# Side-chain recognition between a nanobody and YcgR

The target is YcgR, a flagellar brake protein from *Thauera aminoaromatica*, and the binder is a nanobody directed at a patch of strands and loops. Every structure and outcome here is computed, and none rests on a binding measurement.

Target sequence: MAELSTPSPASPAPLDGGRGDELEKFTLRGARQILQLLQDLITHRGLITAHTGGGHSFMTAVLKVDEERGRVVLDPSPDPQANRRALAAPRLTCVTQLDGIRIQFPLVGLGEGQDKGRPALFAPLPAEMLRLQRREFYRLQVPLAHELSCLLKAEDLARKPVEVSARVIDIGAGGVAVVVPTGAAEFVIGGTLPACRLALPDGEPIELDLEVRNLNRQTQRNGTEQLRVGLRFAALPRAADTRIQRYIFKTERALNAKARGGL

Starting nanobody: DVQLVESGGGLVQAGGSLRLSCAASGFTFSSYAMHWGRQAPGKGREWVSGFSSNGGSEAYASSVKGRFTISRDNAKNTLYLQMNNLKPEDTALYYCARQDYELGYFSRWGQGTQVTVSS

Backbone model:
């Protein structure tokens, strides 16, 4: 029936480390839902990383949706080589965020043309879009001055146990996001890191198991590459939860007081 | 070009076993964590299992833990899934995927292999 072969294969399916029905609830397949999400990206001027394969990508944006023709119009790269790679690729994997929620969708059948006399890229509307809203309502951005850290017990690429002191960049009731040097350890999405230690400013570190939920490579301004690791708390004891929530509220109050006083 | 070719599916009675294979080419297989996923007809996609690049870490969905075993042979560029005590609920198209840091999620490149478990 539907053929998933080259040159127009179906987009990669994001796999979550949870149950299958949890992944499905994040996948939009309705035409109206897809159109609305694309329109939201246009309205918020969302910047999109379009991956062409082989480690190559370029930055783009959805300029408009041509509902009558069933296609999306993208901003071309100023780099002609990036555009050539995109046009040659069997598909693009587009990744962006909207209000902190990860959005991912494939585009196949990319072509070039003009939109109102300006160069543009065109593709049919995606058959599905992933909108990964797996986070709690709130994640506190940890102030750099707090130097909040989490000691991760993992393995390097040679299966040697390593302990990685990871800086915590955000924290919520359900988990943390940390950054580590690229290559410091191997992380497997869905895997559990046992007996990690979360260091909060007041009291002893919290020992907890962490589940790897997502990984994103980040390039800093100086070209240094780091890995952002999204981690879920597994079976968090009530006392640990209370300490985490207390830290969040206390820090929010301090930040709010600073904002009022510092205007 | 990255390619993943799944095989080993088929029709099996409940309680039976199957071993799936995923032959990889077009990338350095030993450098990537690899995963199995499945999709039943008319249902959403489900993660099944994941395995580190050198075999040090493995993970399973709760629905298959204790029955399925993931493994790999880096010399043969092949990922495996041993499925024991199969249930009708395991009926699905099974596919493998490479863990990709740039996307933060997995990519599927093959057509998958059908597993059908009869009562």
């Amino acid at each position: 029936m539907a053929e998933l072969s080259t040159p127009s294969p179906a987009s990669p399916a994001p796999l979550d480390g949870g149950r299958g029905d949890e992944l499905e609830k994040f996948t939009l397949r309705g035409a109206r839902q897809i159109l609305q999400l694309l329109q939201d990206l246009i309205t918020h001027r969302g910047l999109i990383t379009a991956h062409t394969g082989g480690g190559h990508s370029f930055m783009t944006a959805v300029l408009k949706v041509d509902e009558e023709r069933g296609r999306v119009v993208l901003d071309p790269s100023p780099d002609p080589q990036a555009n050539r790679r995109a046009l040659a690729a069997p598909r693009l994997t587009c990744v962006t965020q909207l209000d902190g929620i990860r959005i991912q969708f494939p585009l196949v059948g990319l072509g070039e043309g003009q939109d109102k006399g300006r160069p543009a890229l065109f593709a049919p509307l995606p058959a599905e879009m992933l909108r990964l809203q797996r986070r709690e309502f709130y994640r506190l951005q940890v102030p750099l001055a707090h130097e909040l850290s989490c000691l991760l017990k993992a393995e390097d690429l040679a299966r040697k146990p390593v302990e990685v002191s990871a800086r915590v960049i955000d924290i919520g009731a359900g988990g943390v996001a940390v950054v580590v040097p690229t290559g410091a350890a191997e992380f497997v999405i869905g895997g559990t890191l046992p007996a990690c230690r979360l260091a909060l400013p007041d009291g002893e570190p919290i020992e907890l198991d962490l589940e790897v939920r997502n990984l994103n490579r980040q390039t800093q301004r100086n070209g240094t590459e780091q890995l952002r690791v999204g981690l879920r708390f597994a079976a968090l004891p009530r006392a640990a939860d209370t300490r985490i929530q207390r830290y969040i509220f206390k820090t929010e109050r301090a930040l709010n007081a600073k904002a009022r006083g510092g205007l | 070009d990255v390619q993943l070719v799944e095989s080993g599916g088929g029709l099996v009675q409940a309680g039976g076993s199957l071993r799936l294979s995923c032959a990889a080419s077009g990338f350095t297989f030993s450098s990537y964590a690899m995963h199995w996923g499945r999709q039943a007809p008319g249902k959403g996609r489900e993660w099944v299992s994941g395995f580190s690049s050198n075999g040090g870490s493995e993970a399973y969905a709760s629905s298959v833990k204790g029955r399925f075993t993931i493994s790999r042979d880096n010399a043969k560029n092949t990922l495996y899934l041993q499925m024991n005590n199969l249930k009708p609920e395991d009926t699905a198209l099974y596919y493998c995927a490479r863990q990709d840091y740039e996307l933060g999620y997995f990519s599927r490149w093959g057509q998958g292999t059908q597993v059908t478990v009869s009562s």

The site includes the target's Glu155–Arg159, Glu186–Gly191 and Arg213–Arg217 segments. Numbering runs sequentially along each chain, without an antibody scheme. Each candidate is built on the running best, initially the starting nanobody.

## 1. Tyr105→Phe

Against the running best, Tyr105→Phe likely loses on predicted binding. In CDR3, the tyrosine lies against target Leu132 and Arg134 and hydrogen-bonds to the latter. Phenylalanine, lacking the hydroxyl, instead meets target Pro14 and Ile189 in a shifted pose, and binder Tyr101 loses its backbone pairing with target Arg217. The hydroxyl may help position the loop.

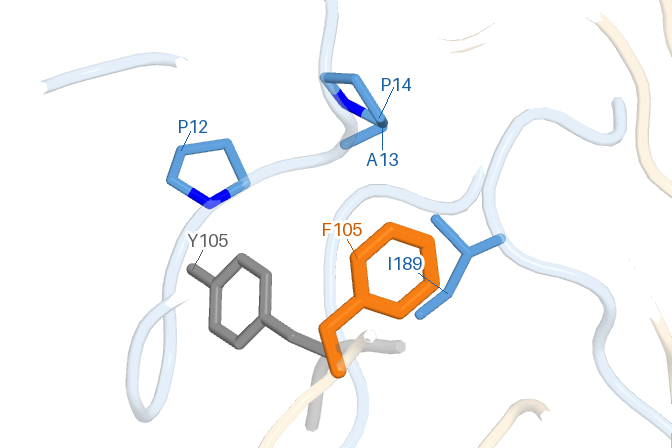
Tyr105→Phe near target Pro14 and Ile189, with the old side chain gray, the new one orange and target residues blue. Each close-up shows one of several predicted models, with close polar atoms joined by dashes; a bond that most other predictions lack is treated as absent in the text.

## 2. Gly104→Ser

The Gly104→Ser variant brings no predicted gain or loss and is set aside. The CDR3 glycine only grazes the target, whereas serine hydrogen-bonds to target Ser8. As the pose moves, binder Leu103 gives up contacts with target Thr93 and Arg102, which may offset the new bond.

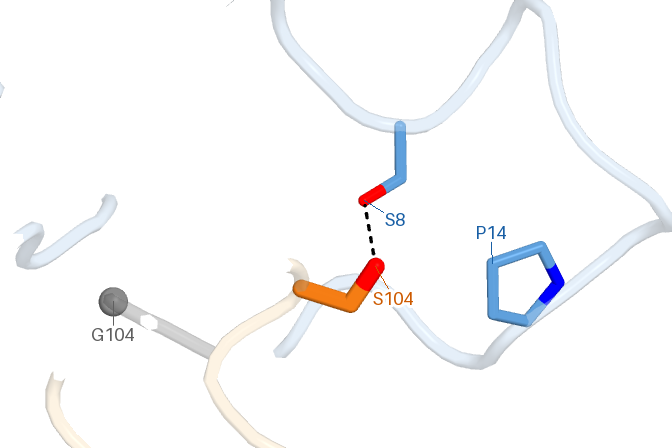
Gly104→Ser with target Ser8 and Pro14.

## 3. His35→Leu + Arg108→Met

Carrying His35→Leu + Arg108→Met, the nanobody is predicted to bind far more weakly than the running best. His35 in CDR1 rests on target Ile189, while Arg108 in CDR3 has no consistent partner. The variant cannot be placed reliably, so no new contacts explain the loss.

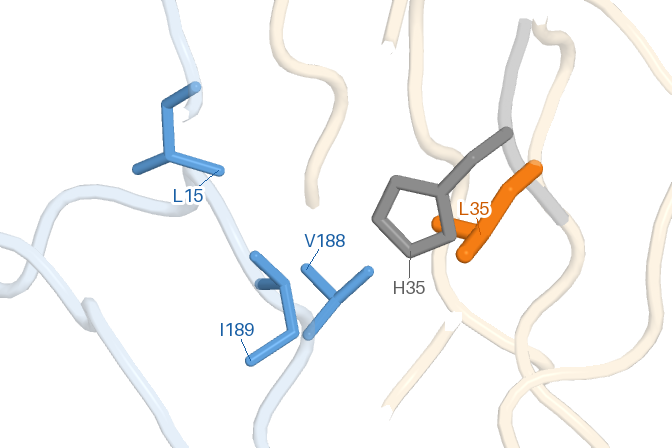
His35→Leu with target Leu15, Val188 and Ile189.

## 4. His35→Leu + Gln99→Met

The binder with His35→Leu + Gln99→Met is expected to underperform the running best by a wide margin. Both original residues touch target Ile189, and Gln99 in CDR3 hydrogen-bonds to the target backbone at Phe187 and Ile189. Methionine cannot reproduce that amide chemistry, and no dependable pose emerges. Leucine at 35 is also suspect, though never tested alone.

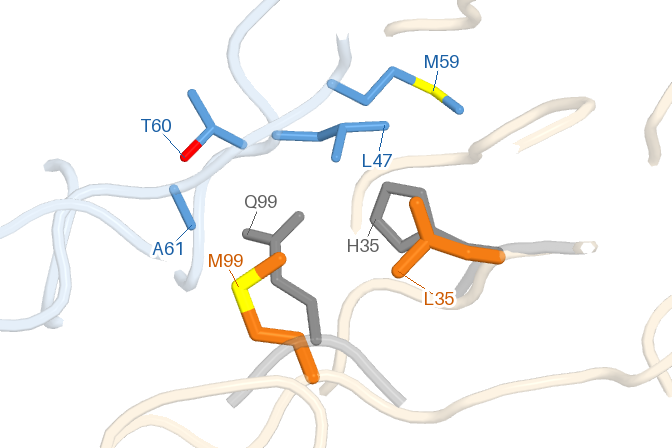
His35→Leu + Gln99→Met with target Leu47, Met59, Thr60 and Ala61.

## 5. Gly50→Ile + Gly55→Tyr

Next comes Gly50→Ile + Gly55→Tyr. This candidate is computed to bind much more weakly than the running best. The two CDR2 glycines brush target Val188 and Arg159, respectively. Bulky replacements may crowd the interface or distort the loop, but the pose is too uncertain to tell.

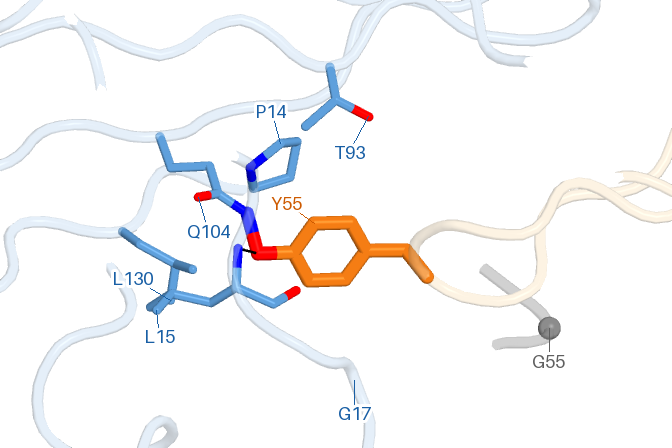
Gly55→Tyr with target residues including Pro14, Leu15 and Thr93.

## 6. His35→Tyr + Arg98→Lys

Against the running best, His35→Tyr + Arg98→Lys likely wins on predicted binding, and both substitutions are carried forward. Where histidine touches only target Ile189, tyrosine covers Val188 too and hydrogen-bonds to the Ile189 backbone. An aromatic ring with a polar tip suits hydrophobic side chains beside accessible backbone.

The pose adjusts, trading some framework contacts for hydrogen bonds from binder Ser52, Gln99 and Glu102 to target Glu186, Leu215 and Asn216, respectively. Neither residue at CDR3 position 98 holds a target contact, so Tyr35 is the more plausible contributor, although its effect is not isolated.

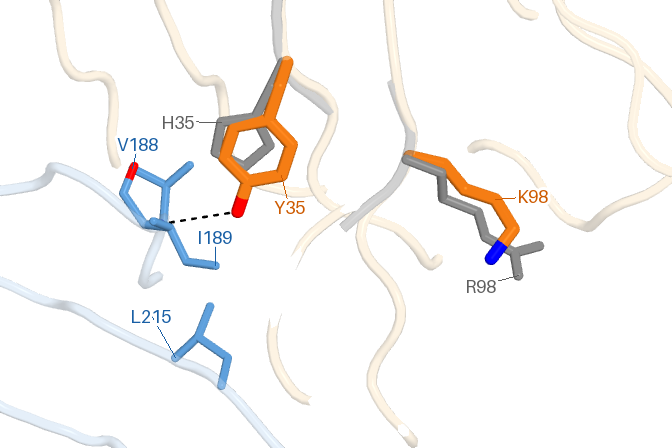
His35→Tyr + Arg98→Lys with target Val188, Ile189 and Leu215.

## 7. Gly50→Asn + Lys98→Arg

The Gly50→Asn + Lys98→Arg variant is dropped, with far worse predicted binding. Gly50 skims target Val188 and Lys98 has no steady partner; their replacements yield no trustworthy pose. Since the starting nanobody accommodates Arg98, the likelier cause is a lack of room at position 50, consistent with candidate 5.

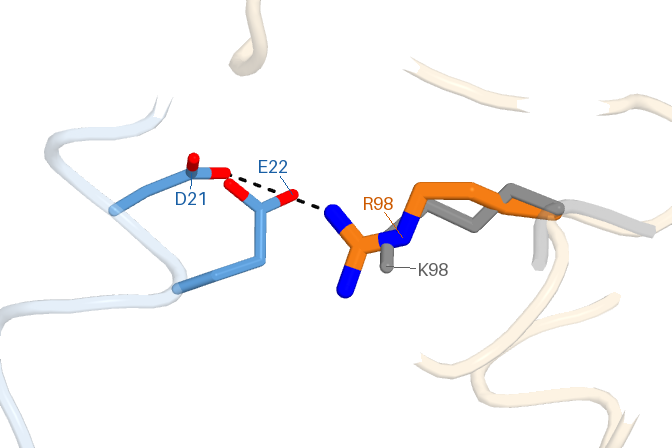
Lys98→Arg with target Asp21 and Glu22.

## 8. Asn54→Gly + Arg108→Tyr

Carrying Asn54→Gly + Arg108→Tyr, the nanobody is predicted to be a stronger binder and becomes the running best. Position 54 in CDR2 stops leaning on target Leu157 but keeps its backbone hydrogen bond to target Glu186. In the shifted pose, the backbones of binder Gly55 and Gly56 also bond to Glu186.

Three consecutive glycines may let the loop curl around the carboxylate. Tyr108 adds only a glancing contact with target Ala10, but the two substitutions' contributions cannot be separated.

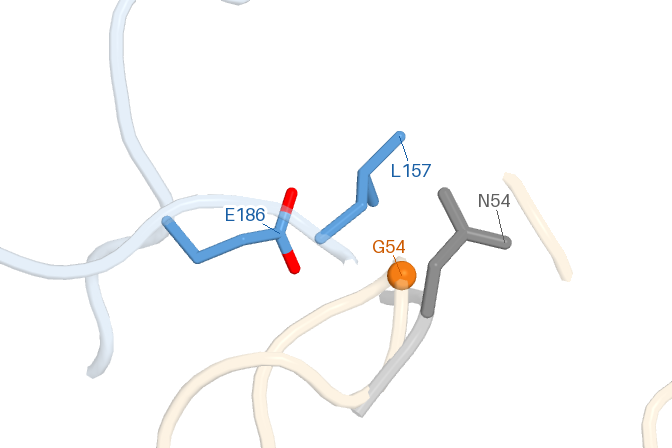
Asn54→Gly with target Leu157 and Glu186.

## 9. Phe51→Tyr

The binder with Phe51→Tyr roughly matches the running best in modelled binding and is not retained. The CDR2 phenylalanine scarcely reaches target Arg159 and Val188. Tyrosine hydrogen-bonds to that arginine, and the altered pose adds contacts with target Leu15. The contacts do not explain why these additions bring no benefit.

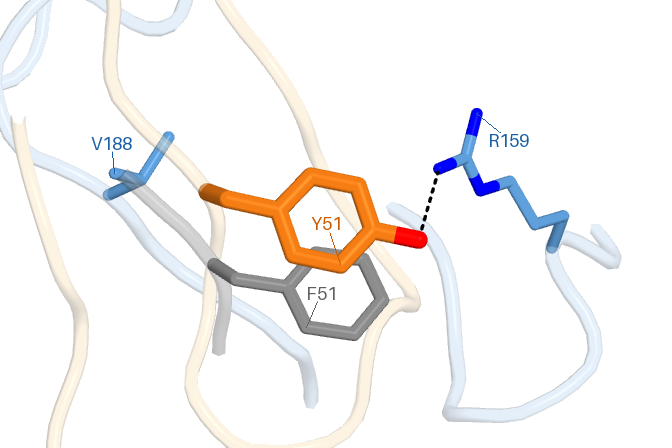
Phe51→Tyr with target Arg159 and Val188.

## 10. Tyr32→Glu + Gly54→Asn

The next candidate carries Tyr32→Glu + Gly54→Asn. It is predicted to bind far more weakly than the running best. Beforehand, Tyr32 in CDR1 lightly touches target Arg217 and the Gly54 backbone bonds to target Glu186; afterward, the pose is unresolved. Earlier designs dock with Asn54, so the new charge or lost ring at 32 may contribute.

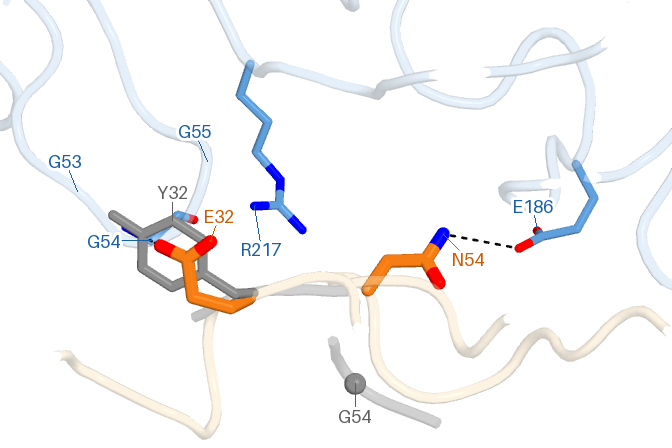
Tyr32→Glu + Gly54→Asn with target residues including Glu186 and Arg217.

## 11. Gly54→Asn + Gly104→Pro

Against the running best, Gly54→Asn + Gly104→Pro likely loses heavily on computed binding. In the running best, Gly54 bonds to target Glu186, and Gly104 pairs backbone to backbone with target Leu215. Proline lacks an amide hydrogen and restricts the chain, so it could break that pairing. With two substitutions and no reliable pose, this remains an inference.

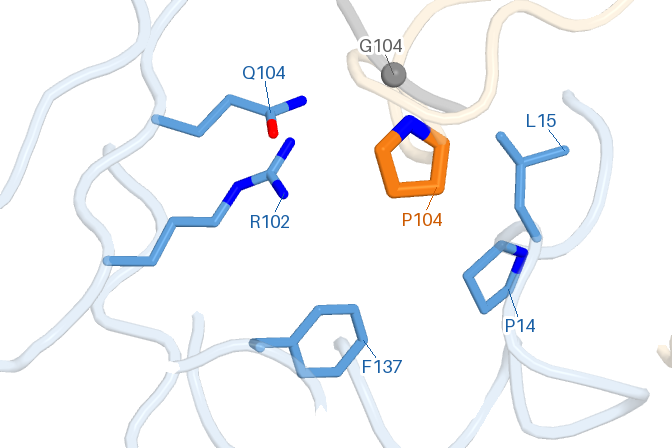
Gly104→Pro with target residues including Pro14, Leu15 and Arg102.

## 12. Phe51→Val

The Phe51→Val variant is predicted to bind better and is kept as the running best. Valine retains only a faint contact with target Val188 and loses the one with Arg159, so direct contacts do not account for the gain. The pose shifts, and a smaller, β-branched residue may seat CDR2 better than either aromatic ring.

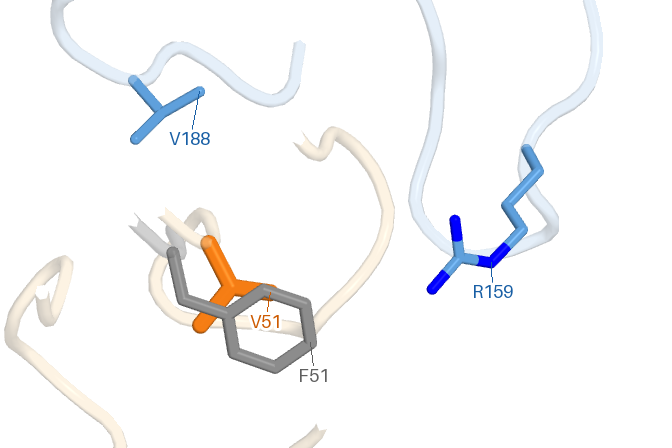
Phe51→Val with target Arg159 and Val188.

## 13. Gly56→Asp

Carrying Gly56→Asp, the nanobody is expected to be a much weaker binder than the running best. The glycine's backbone bond to target Glu186 gives way to packing against target Arg159, and binder Ser52 and Gly54 also lose their Glu186 bonds. Aspartate may repel the glutamate or disfavor the turn that surrounds it.

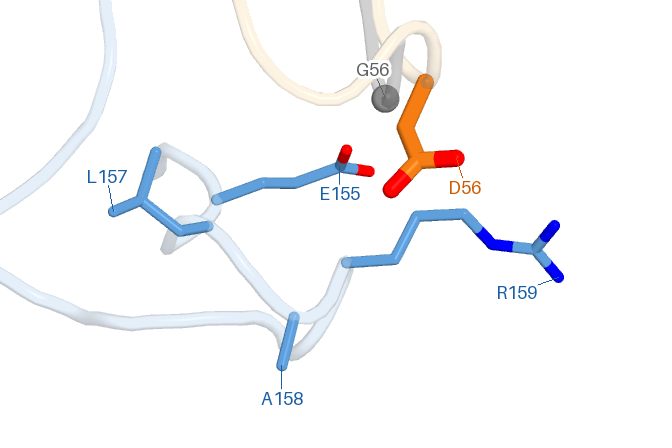
Gly56→Asp with target Glu155, Leu157, Ala158 and Arg159.

## 14. Gly55→Lys

The binder with Gly55→Lys slightly underperforms the running best in predicted binding and is not kept. The glycine backbone bonds to target Arg159 and Glu186. Lysine instead pairs its backbone with target Leu157 and lies along Ala158 and Arg159. Binder Ser52 and Gly54 again release Glu186, but new contacts, including a salt bridge from binder Arg45 to target Asp16, may partly compensate.

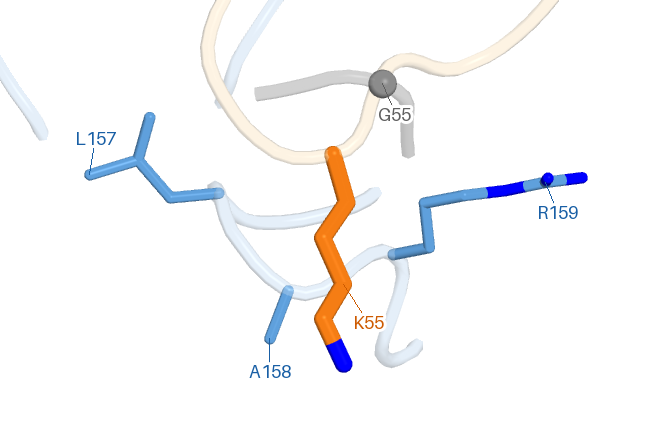
Gly55→Lys with target Leu157, Ala158 and Arg159.

## What the target asks of a binder

The best design is candidate 12, which carries His35→Tyr + Phe51→Val + Asn54→Gly + Arg98→Lys + Arg108→Tyr. It has a confidently modelled interface and is predicted to bind far better than the start.

Final nanobody: DVQLVESGGGLVQAGGSLRLSCAASGFTFSSYAMYWGRQAPGKGREWVSGVSSGGGSEAYASSVKGRFTISRDNAKNTLYLQMNNLKPEDTALYYCAKQDYELGYFSYWGQGTQVTVSS

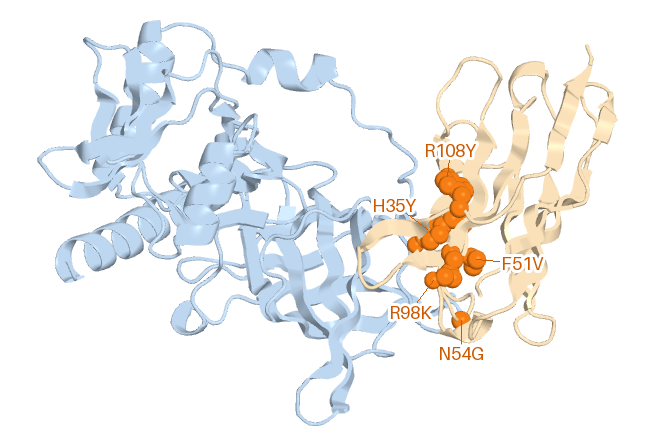
The final complex, with the target pale blue, the binder pale orange and side chains that differ from the start as orange spheres.

The predictions favor three regions of contact. At target Val188 and Ile189, they favor an aromatic residue that can also hydrogen-bond to backbone, as binder Tyr35 does, with Phe106 and Trp47 packing nearby. Around target Glu186, they favor binder Ser52 and glycines at 54–56, while binder Ser57 bonds to target Glu155 and binder Glu58 forms a salt bridge with target Arg159. Along target Leu215–Arg217, they favor a CDR3 with the amide of Gln99, the ring of Tyr101 and backbone free to hydrogen-bond at 101, 102 and 104.

In supporting positions, the predictions prefer glycine at 50, valine over an aromatic residue at 51 and, at least in the starting design, tyrosine over phenylalanine at 105. They weigh strongly against aspartate at 56 and mildly against lysine at 55. Glutamate at 32, leucine at 35, larger residues at 50, tyrosine at 55, methionine at 99 and proline at 104 also look unfavorable, although that evidence comes only from paired substitutions.